# Fitting a minibinder to Tfu_2666

The target was Tfu_2666, a UPF0336 protein from Thermobifida fusca. Its binding site combined the exposed edge of a beta strand with a neighbouring surface of helices and loops.

Target sequence: MAINRDYLGRAYELPEPYEVTRVKIREFADAISDPNPLYRDPAHAKEAGYTDVIAPPTFPIILSMEGAGQAIADPELALDFSRVVHGDQRFRYSRPLQAGDVVTCRTTITDIKSLAGNEMLTLESEIATTAGEHVVTSVTMLVVRGDAPSGT

Starting minibinder, 85 residues long: SEFFEALKIYLKALIGELRNILASDEKTVEVDGVEYPAELIGSTPDRKVWEAKIKRKKNYIIIIEFEKFSDGSVEIAAKIRRDNN

Computed backbone of the complex, before any changes:
């Protein structure tokens, strides 16, 4: 099932800005079993030069996967969700996300390629404060598996 | 959903390696409760690359990269490749 390349450059936005909170940061850190006090103790984070606790390095995935979900659900792309797997993941930081940040997330289809019977969809999520300060760009490659001819 | 559960496992493995990326040249990657050694395969002042060979069905390589850029930004990446050897 080939992805229509006319959709290169299509973008999706969160419906409203996202507030990064201490409680969400802690819940994420707990879920990944990371005890680092930078995620948990505001006094420690302030001593290290931040304004508040910071989010773990993979925290932006919460936002960029919402954008990926919008793309997968887009009826014009016609993706078979059951065949989508997560491939490569990158984060390019200007700075860590911090508690108290209020951010937007704009996810753009930046590449569509075919290789070895699979389709590869690259999604680039730009996460910036509502004042326009870039924080992190999340790049997600999704692999859409090809169908087996006789498998069903 | 099973997609989100698989993503959580992948994120835990990635986060563990990213947390240790600057602390030492010896890393591990955990996949489904099994730890695999990550070998430092490239190092320059501004870039480090680790490789972990995942000895399970289909044998995968996870490549962990850290890179500093001249504008002060930092990139952290996990790449999944098949081991065809």
């Amino acid at each position: 099932m080939a992805i229509n390349r006319d959709y290169l450059g299509r973008a999706y936005e969160l419906p409203e800005p996202y507030e990064v909170t201490r409680v969400k940061i802690r819940e994420f850190a707990d879920a990944i079993s990371d005890p680092n006090p930078l995620y948990r103790d505001p006094a420690h984070a302030k001593e290290a030069g931040y304004t508040d606790v910071i989010a773990p390095p993979t925290f932006p995935i919460i936002l960029s996967m919402e954008g990926a979900g919008q793309a997968i659900a887009d009826p014009e792309l016609a993706l078979d969700f059951s065949r989508v797997v997560h491939g490569d993941q990158r984060f390019r930081y200007s700075r860590p996300l911090q508690a108290g940040d209020v951010v937007t997330c704009r996810t753009t289809i930046t590449d569509i390629k075919s290789l070895a019977g699979n389709e590869m969809l690259t999604l680039e999520s730009e996460i910036a404060t509502t004042a326009g300060e870039h924080v992190v760009t999340s790049v997600t490659m999704l692999v859409v598996r090809g169908d087996a001819p006789s498998g069903t | 959903s099973e997609f989100f559960e698989a993503l959580k496992i992948y994120l835990k493995a990635l986060i563990g390696e990213l947390r240790n990326i600057l602390a030492s040249d010896e890393k591990t990657v955990e996949v489904d409760g099994v730890e695999y050694p990550a070998e430092l395969i490239g190092s320059t002042p501004d870039r480090k690359v680790w490789e972990a060979k995942i000895k399970r069905k289909k044998n995968y390589i996870i490549i962990i990269e850290f890179e500093k850029f001249s504008d002060g930004s930092v990139e952290i990446a996990a790449k999944i490749r098949r081991d065809n050897n």

At the start, the binder's sixth strand paired with the target strand from Asp88 to Tyr93, while its first helix and the following loop lay against target His86, Thr58, Ile32 and Asp34. A script chose the mutations, applying each set to the best design so far, the incumbent. All structures and binding outcomes here were computer predictions, not measurements.

Variant 1. The binder received phenylalanine in place of Ile15, glutamine in place of Glu75 and lysine in place of Arg81. Ile15 had touched target Ile32, while Glu75 and Arg81 had formed salt bridges with target Arg90 and Asp88, respectively. According to the model, these mutations likely had no net effect on binding, and the starting design stayed. The pose shifted, Phe15 also reached target Phe28 and Thr58, and both salt bridges disappeared. Gains and losses may have cancelled.

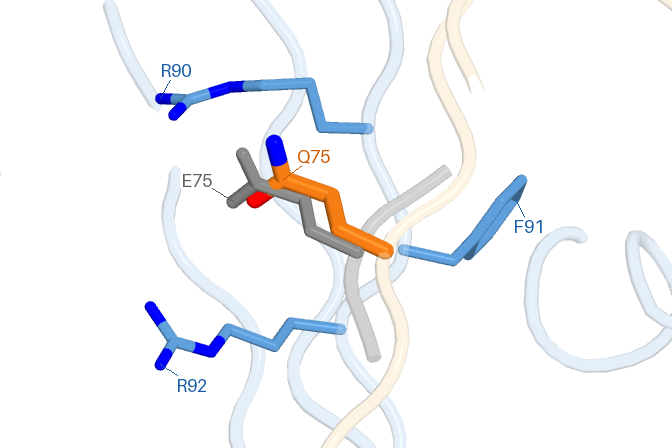
Glutamine in place of Glu75 beside target Arg90, Phe91 and Arg92, with the old side chain gray, the new one orange and target residues blue. In every panel, a dashed line is a polar contact in that particular model; the text follows the consensus of the predictions, so the two can differ.

Variant 2. Next came arginine in place of Ile15, valine in place of Gly16 and threonine in place of Ser73. Ile15 had rested on target Ile32, Gly16 had no lasting partner, and Ser73 had hydrogen-bonded to target Arg92. With these mutations, the binder was predicted to outperform the incumbent, and replaced it. In a shifted pose, Arg15 hydrogen-bonded to the backbone of target Ile32 and Ser33 and lay against Asp34, an acidic neighbour that plausibly suited its charge. Val16 grazed target Tyr39 and Pro57, and Thr73 added contact with target Tyr93. The credit could not be divided among them.

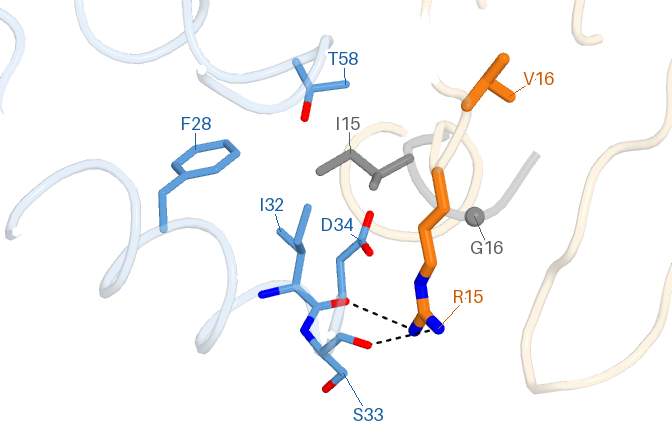
Arginine in place of Ile15 and valine in place of Gly16, with target Phe28, Ile32, Ser33, Asp34 and Thr58.

Variant 3. The sole mutation was tryptophan in place of Leu18, a binder loop residue nestled against target Pro57, Tyr93 and Pro96. In the model, this variant performed on par with the incumbent and was set aside. Trp18 kept those partners, reached target Ile54 and hydrogen-bonded to the backbone of Ala55. The start of the binder's helix lost contact with target Val84 and Val85, perhaps offsetting the gain.

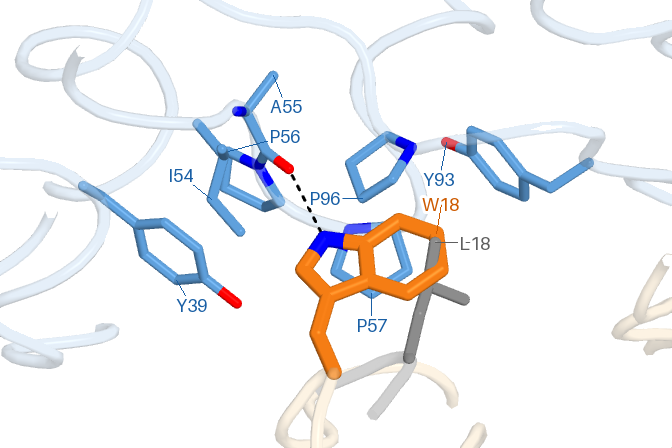
Tryptophan in place of Leu18 among target Ile54, Ala55, Pro57, Tyr93 and Pro96.

Variant 4. The binder's pairing strand took tyrosine in place of Glu75, which had lain against target Arg90 and Arg92, forming a salt bridge with the former. The prediction was that this left the binder holding the target far less tightly, and it was dropped. The model found no reliable placement. Since glutamine had been tolerated here in variant 1, the ring's bulk seemed a likelier cause than the lost charge alone.

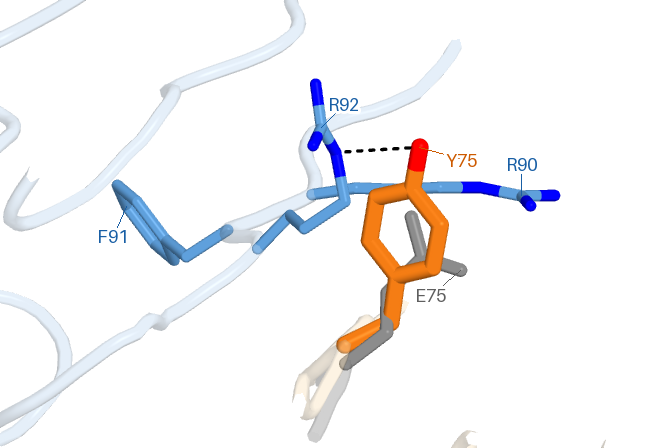
Tyrosine in place of Glu75, with target Arg90, Phe91 and Arg92.

Variant 5. This binder carried methionine in place of Glu2, tyrosine in place of Glu65 and glutamine in place of Glu75. Glu2 had touched target Val85, Glu65 had no stable contact, and Glu75 had paired with target Arg90. From what the model said, binding was likely unchanged, so the incumbent stayed. Met2 still met target Val85, Tyr65 found no partner, and Gln75 lay along target Arg90, Phe91 and Arg92. The salt bridge again looked dispensable.

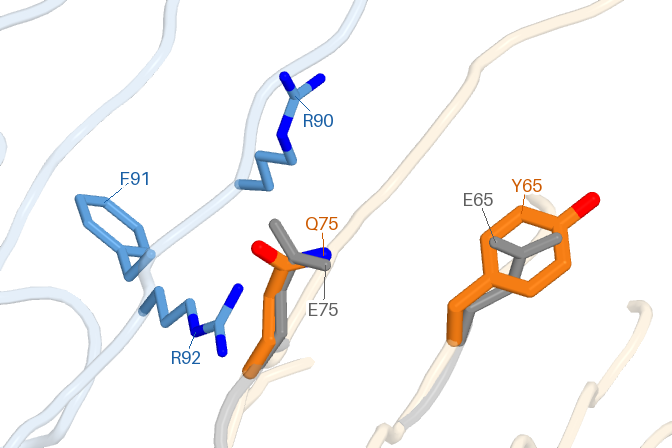
Glutamine in place of Glu75 and tyrosine in place of Glu65, with target Arg90, Phe91 and Arg92.

Variant 6. The mutations were methionine in place of Leu14, tryptophan in place of Leu18 and arginine in place of Lys79. The old residues had touched target Thr58, the patch around Pro57, and Asp88, respectively. With all three installed, the binder was predicted to underperform the incumbent and was discarded. Met14 added target Phe91 and Trp18 spread across its patch, but Arg79 sat near target Arg90, and binder Glu17 near target Asp34. Repulsion between like charges may have hurt, as tryptophan alone had been neutral.

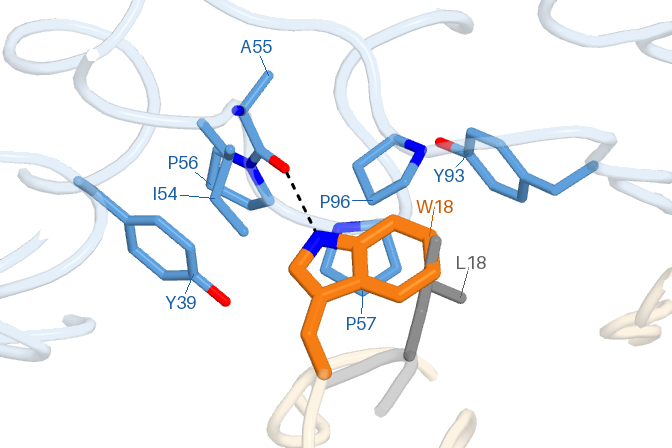
Tryptophan in place of Leu18, with target Tyr39, Ile54, Ala55, Pro57, Tyr93 and Pro96.

Variant 7. Here the binder had valine in place of Phe4, serine in place of Lys12 and tyrosine in place of Phe69. Only Phe69 had consistently touched the target, at Arg92. Against the target, this variant was expected to perform worse than the incumbent, and it was not kept. None of the new residues held a contact, and binder Phe3 slipped off target Val84 and Val85. Lost packing may explain the decline, though no single mutation could be blamed.

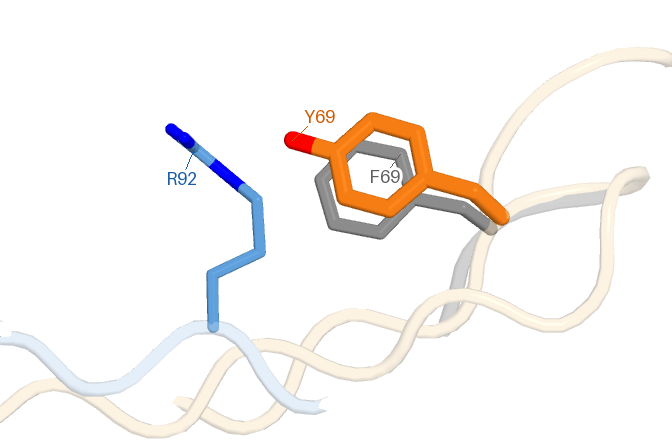
Tyrosine in place of Phe69, with target Arg92.

Variant 8. The binder's first helix received methionine in place of Ala6, which had rested on target His86. By the model's estimate, this probably left the binder holding the target more tightly, and it became the incumbent. Met6 only brushed His86, so its own contacts did not explain the gain. The effect may have been indirect, as binder Arg15 and Ile76 settled onto target Ile32 and Phe91, respectively.

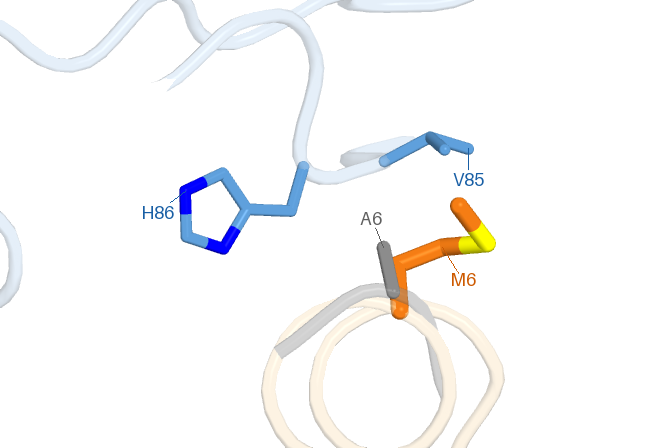
Methionine in place of Ala6, with target Val85 and His86.

Variant 9. The pairing strand took glycine in place of Thr73, threonine in place of Val74 and proline in place of Ile76. Thr73 had hydrogen-bonded to target Arg92, while Val74 and Ile76 had made backbone hydrogen bonds with target Tyr93 and Phe91. The model indicated that these mutations likely diminished binding greatly, and the incumbent stood. No trustworthy arrangement of the complex emerged. Proline lacks a backbone amide hydrogen and glycine adds flexibility, so the strand pairing plausibly failed.

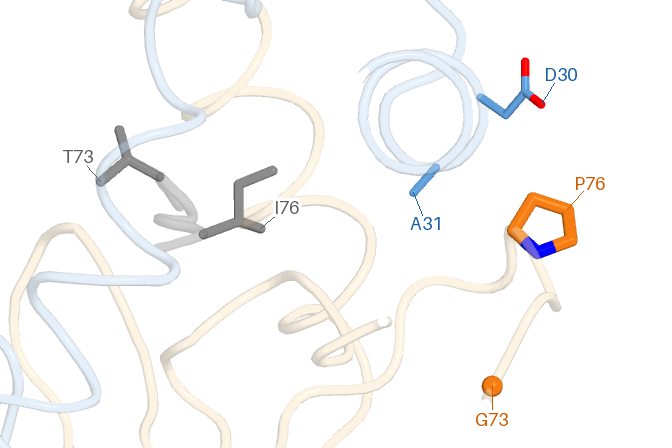
Proline in place of Ile76 and glycine in place of Thr73, with the old binder overlaid on the new pose and target Asp30 and Ala31 drawn.

Variant 10. This set put glutamine in place of Tyr10, leucine in place of Ile21 and isoleucine in place of Val74. Tyr10 had covered target His86, Gly87 and Gln89, hydrogen-bonding to the Gly87 backbone. Ile21 had no regular partner, and Val74 had paired with target Tyr93. So altered, the binder outperformed the incumbent in the model and succeeded it. Gln10 kept the Gly87 bond and added one to target His86, while Leu21 and Ile74 behaved like their predecessors. The added hydrogen bond may have helped, but it was never isolated.

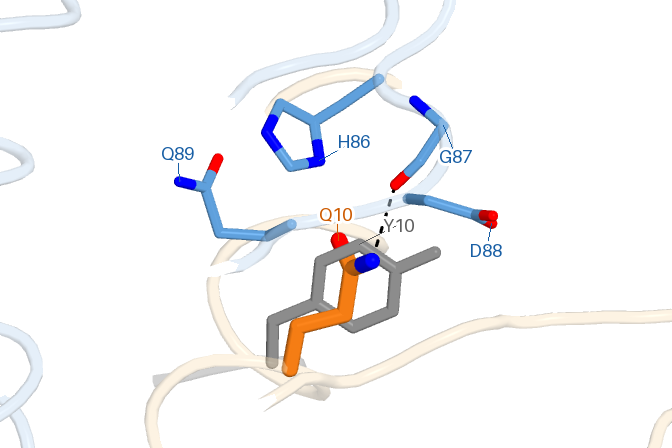
Glutamine in place of Tyr10, with target His86, Gly87, Asp88 and Gln89.

Variant 11. The binder received glutamate in place of Arg19, leucine in place of Ile76 and isoleucine in place of Arg81. On the target, the first had hydrogen-bonded to Ala48 and Tyr50, the second had touched Pro57 and Phe91, and the third had a salt bridge with Asp88. The variant's predicted performance was on par with the incumbent, which remained. Glu19 still bonded to target Tyr50, Leu76 preserved the strand pairing and added target Tyr93, and Ile81 lost contact. Extra packing perhaps balanced the lost polar interactions.

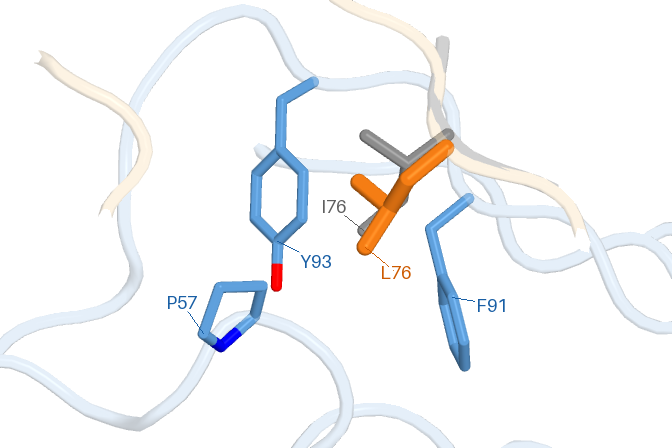
Leucine in place of Ile76, with target Pro57, Phe91 and Tyr93.

Variant 12. The mutations were tryptophan in place of Met6, aspartate in place of Leu7 and glycine in place of Lys79. Met6 had skimmed target His86, Leu7 had pressed against target Ile61, Met65 and His86, and Lys79 had touched target Asp88. In the prediction, these probably left the binder attached far less tightly, and they were dropped. Trp6 held no contact, Gly79 scarcely reached the target, and Asp7 hydrogen-bonded to target His86 but lost Ile61 and Met65. A charge beside that hydrophobic patch and a loosened strand could both have contributed.

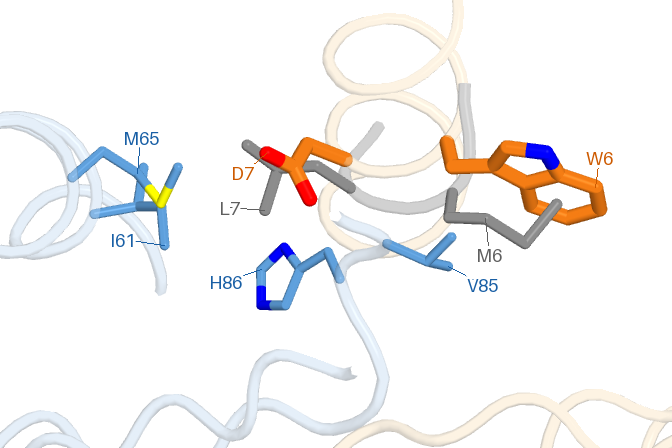
Aspartate in place of Leu7 and tryptophan in place of Met6, with target Ile61, Met65, Val85 and His86.

Variant 13. This binder had valine in place of Phe3, arginine in place of Leu11 and glutamate in place of Ile74. Phe3 had spanned target Met65, Val84, Val85, His86 and Leu142. Leu11 had touched target Ile32, Thr58 and Ile61, and Ile74 had paired with target Tyr93. Going by the model, the mutations likely weakened binding sharply, so the incumbent stayed. The pose shifted, leaving Val3 with only target Val84 and Arg11 with only target Ile61, although Glu74 kept its backbone bond. Loss of the helix's hydrophobic packing was a plausible cause.

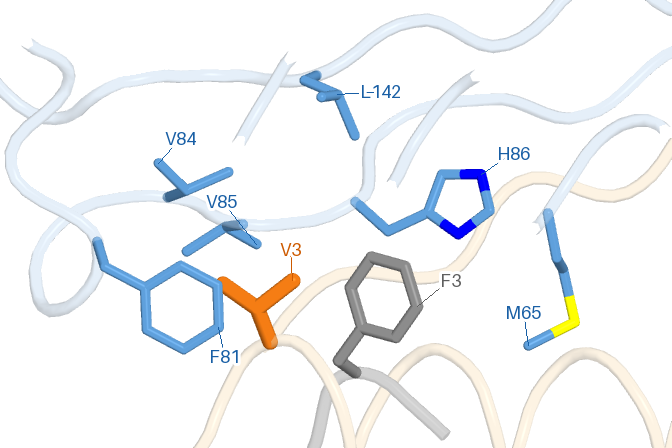
Valine in place of Phe3, with target Met65, Phe81, Val84, Val85, His86 and Leu142.

Variant 14. The binder took aspartate in place of Glu17, glutamate in place of Gly42 and aspartate in place of Ser70. Only Glu17 had engaged the target, hydrogen-bonding to Asn36 and touching Leu38. With these mutations, the binder was predicted to outperform the incumbent, and took over. Asp17 kept the Asn36 bond, while Glu42 and Asp70 had no stable partners. Binder Asp71 and Thr73 regained polar contacts with target Arg92, which may have outweighed bonds lost by binder Arg19 and Arg81. The mutated residues' own contacts did not explain the result.

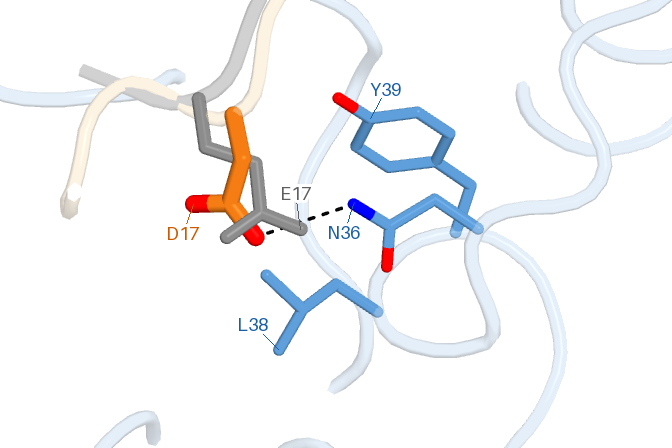
Aspartate in place of Glu17, with target Asn36, Leu38 and Tyr39.

The best design overall was variant 14, which also carried the mutations of variants 2, 8 and 10. It was predicted to bind far better than the start, with a confidently modelled interface.

Final sequence: SEFFEMLKIQLKALRVDLRNLLASDEKTVEVDGVEYPAELIESTPDRKVWEAKIKRKKNYIIIIEFEKFDDGTIEIAAKIRRDNN

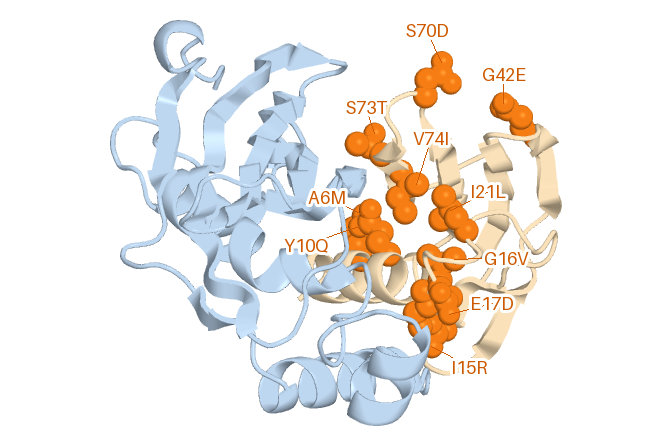
The final complex, with the target pale blue, the binder pale orange and side chains that differ from the start as orange spheres.

For this target, the predictions favored a binder strand whose positions 74, 76, 78 and 80 paired with the backbone of target Tyr93, Phe91, Gln89 and Gly87. Isoleucine or leucine suited position 76, and glutamate or glutamine suited position 75, while binder Phe69, Asp71 and Thr73 surrounded target Arg92. On the helix, they favored sizeable hydrophobic side chains at 3, 7, 11 and 14, with methionine at 6 and a hydrogen-bonding glutamine at 10 beside target His86. The preferred loop offered Arg15 to the backbone of target Ile32 and Ser33, Asp17 to target Asn36, and a hydrophobic residue at 18 to target Pro57 and Tyr93.

The clearest thing to avoid was tyrosine at binder position 75. With less certainty, because the mutations came in groups, the predictions also disfavored proline or glycine in the pairing strand, a small residue at 3, charges at 7 or 11, and arginine at 79 near target Arg90.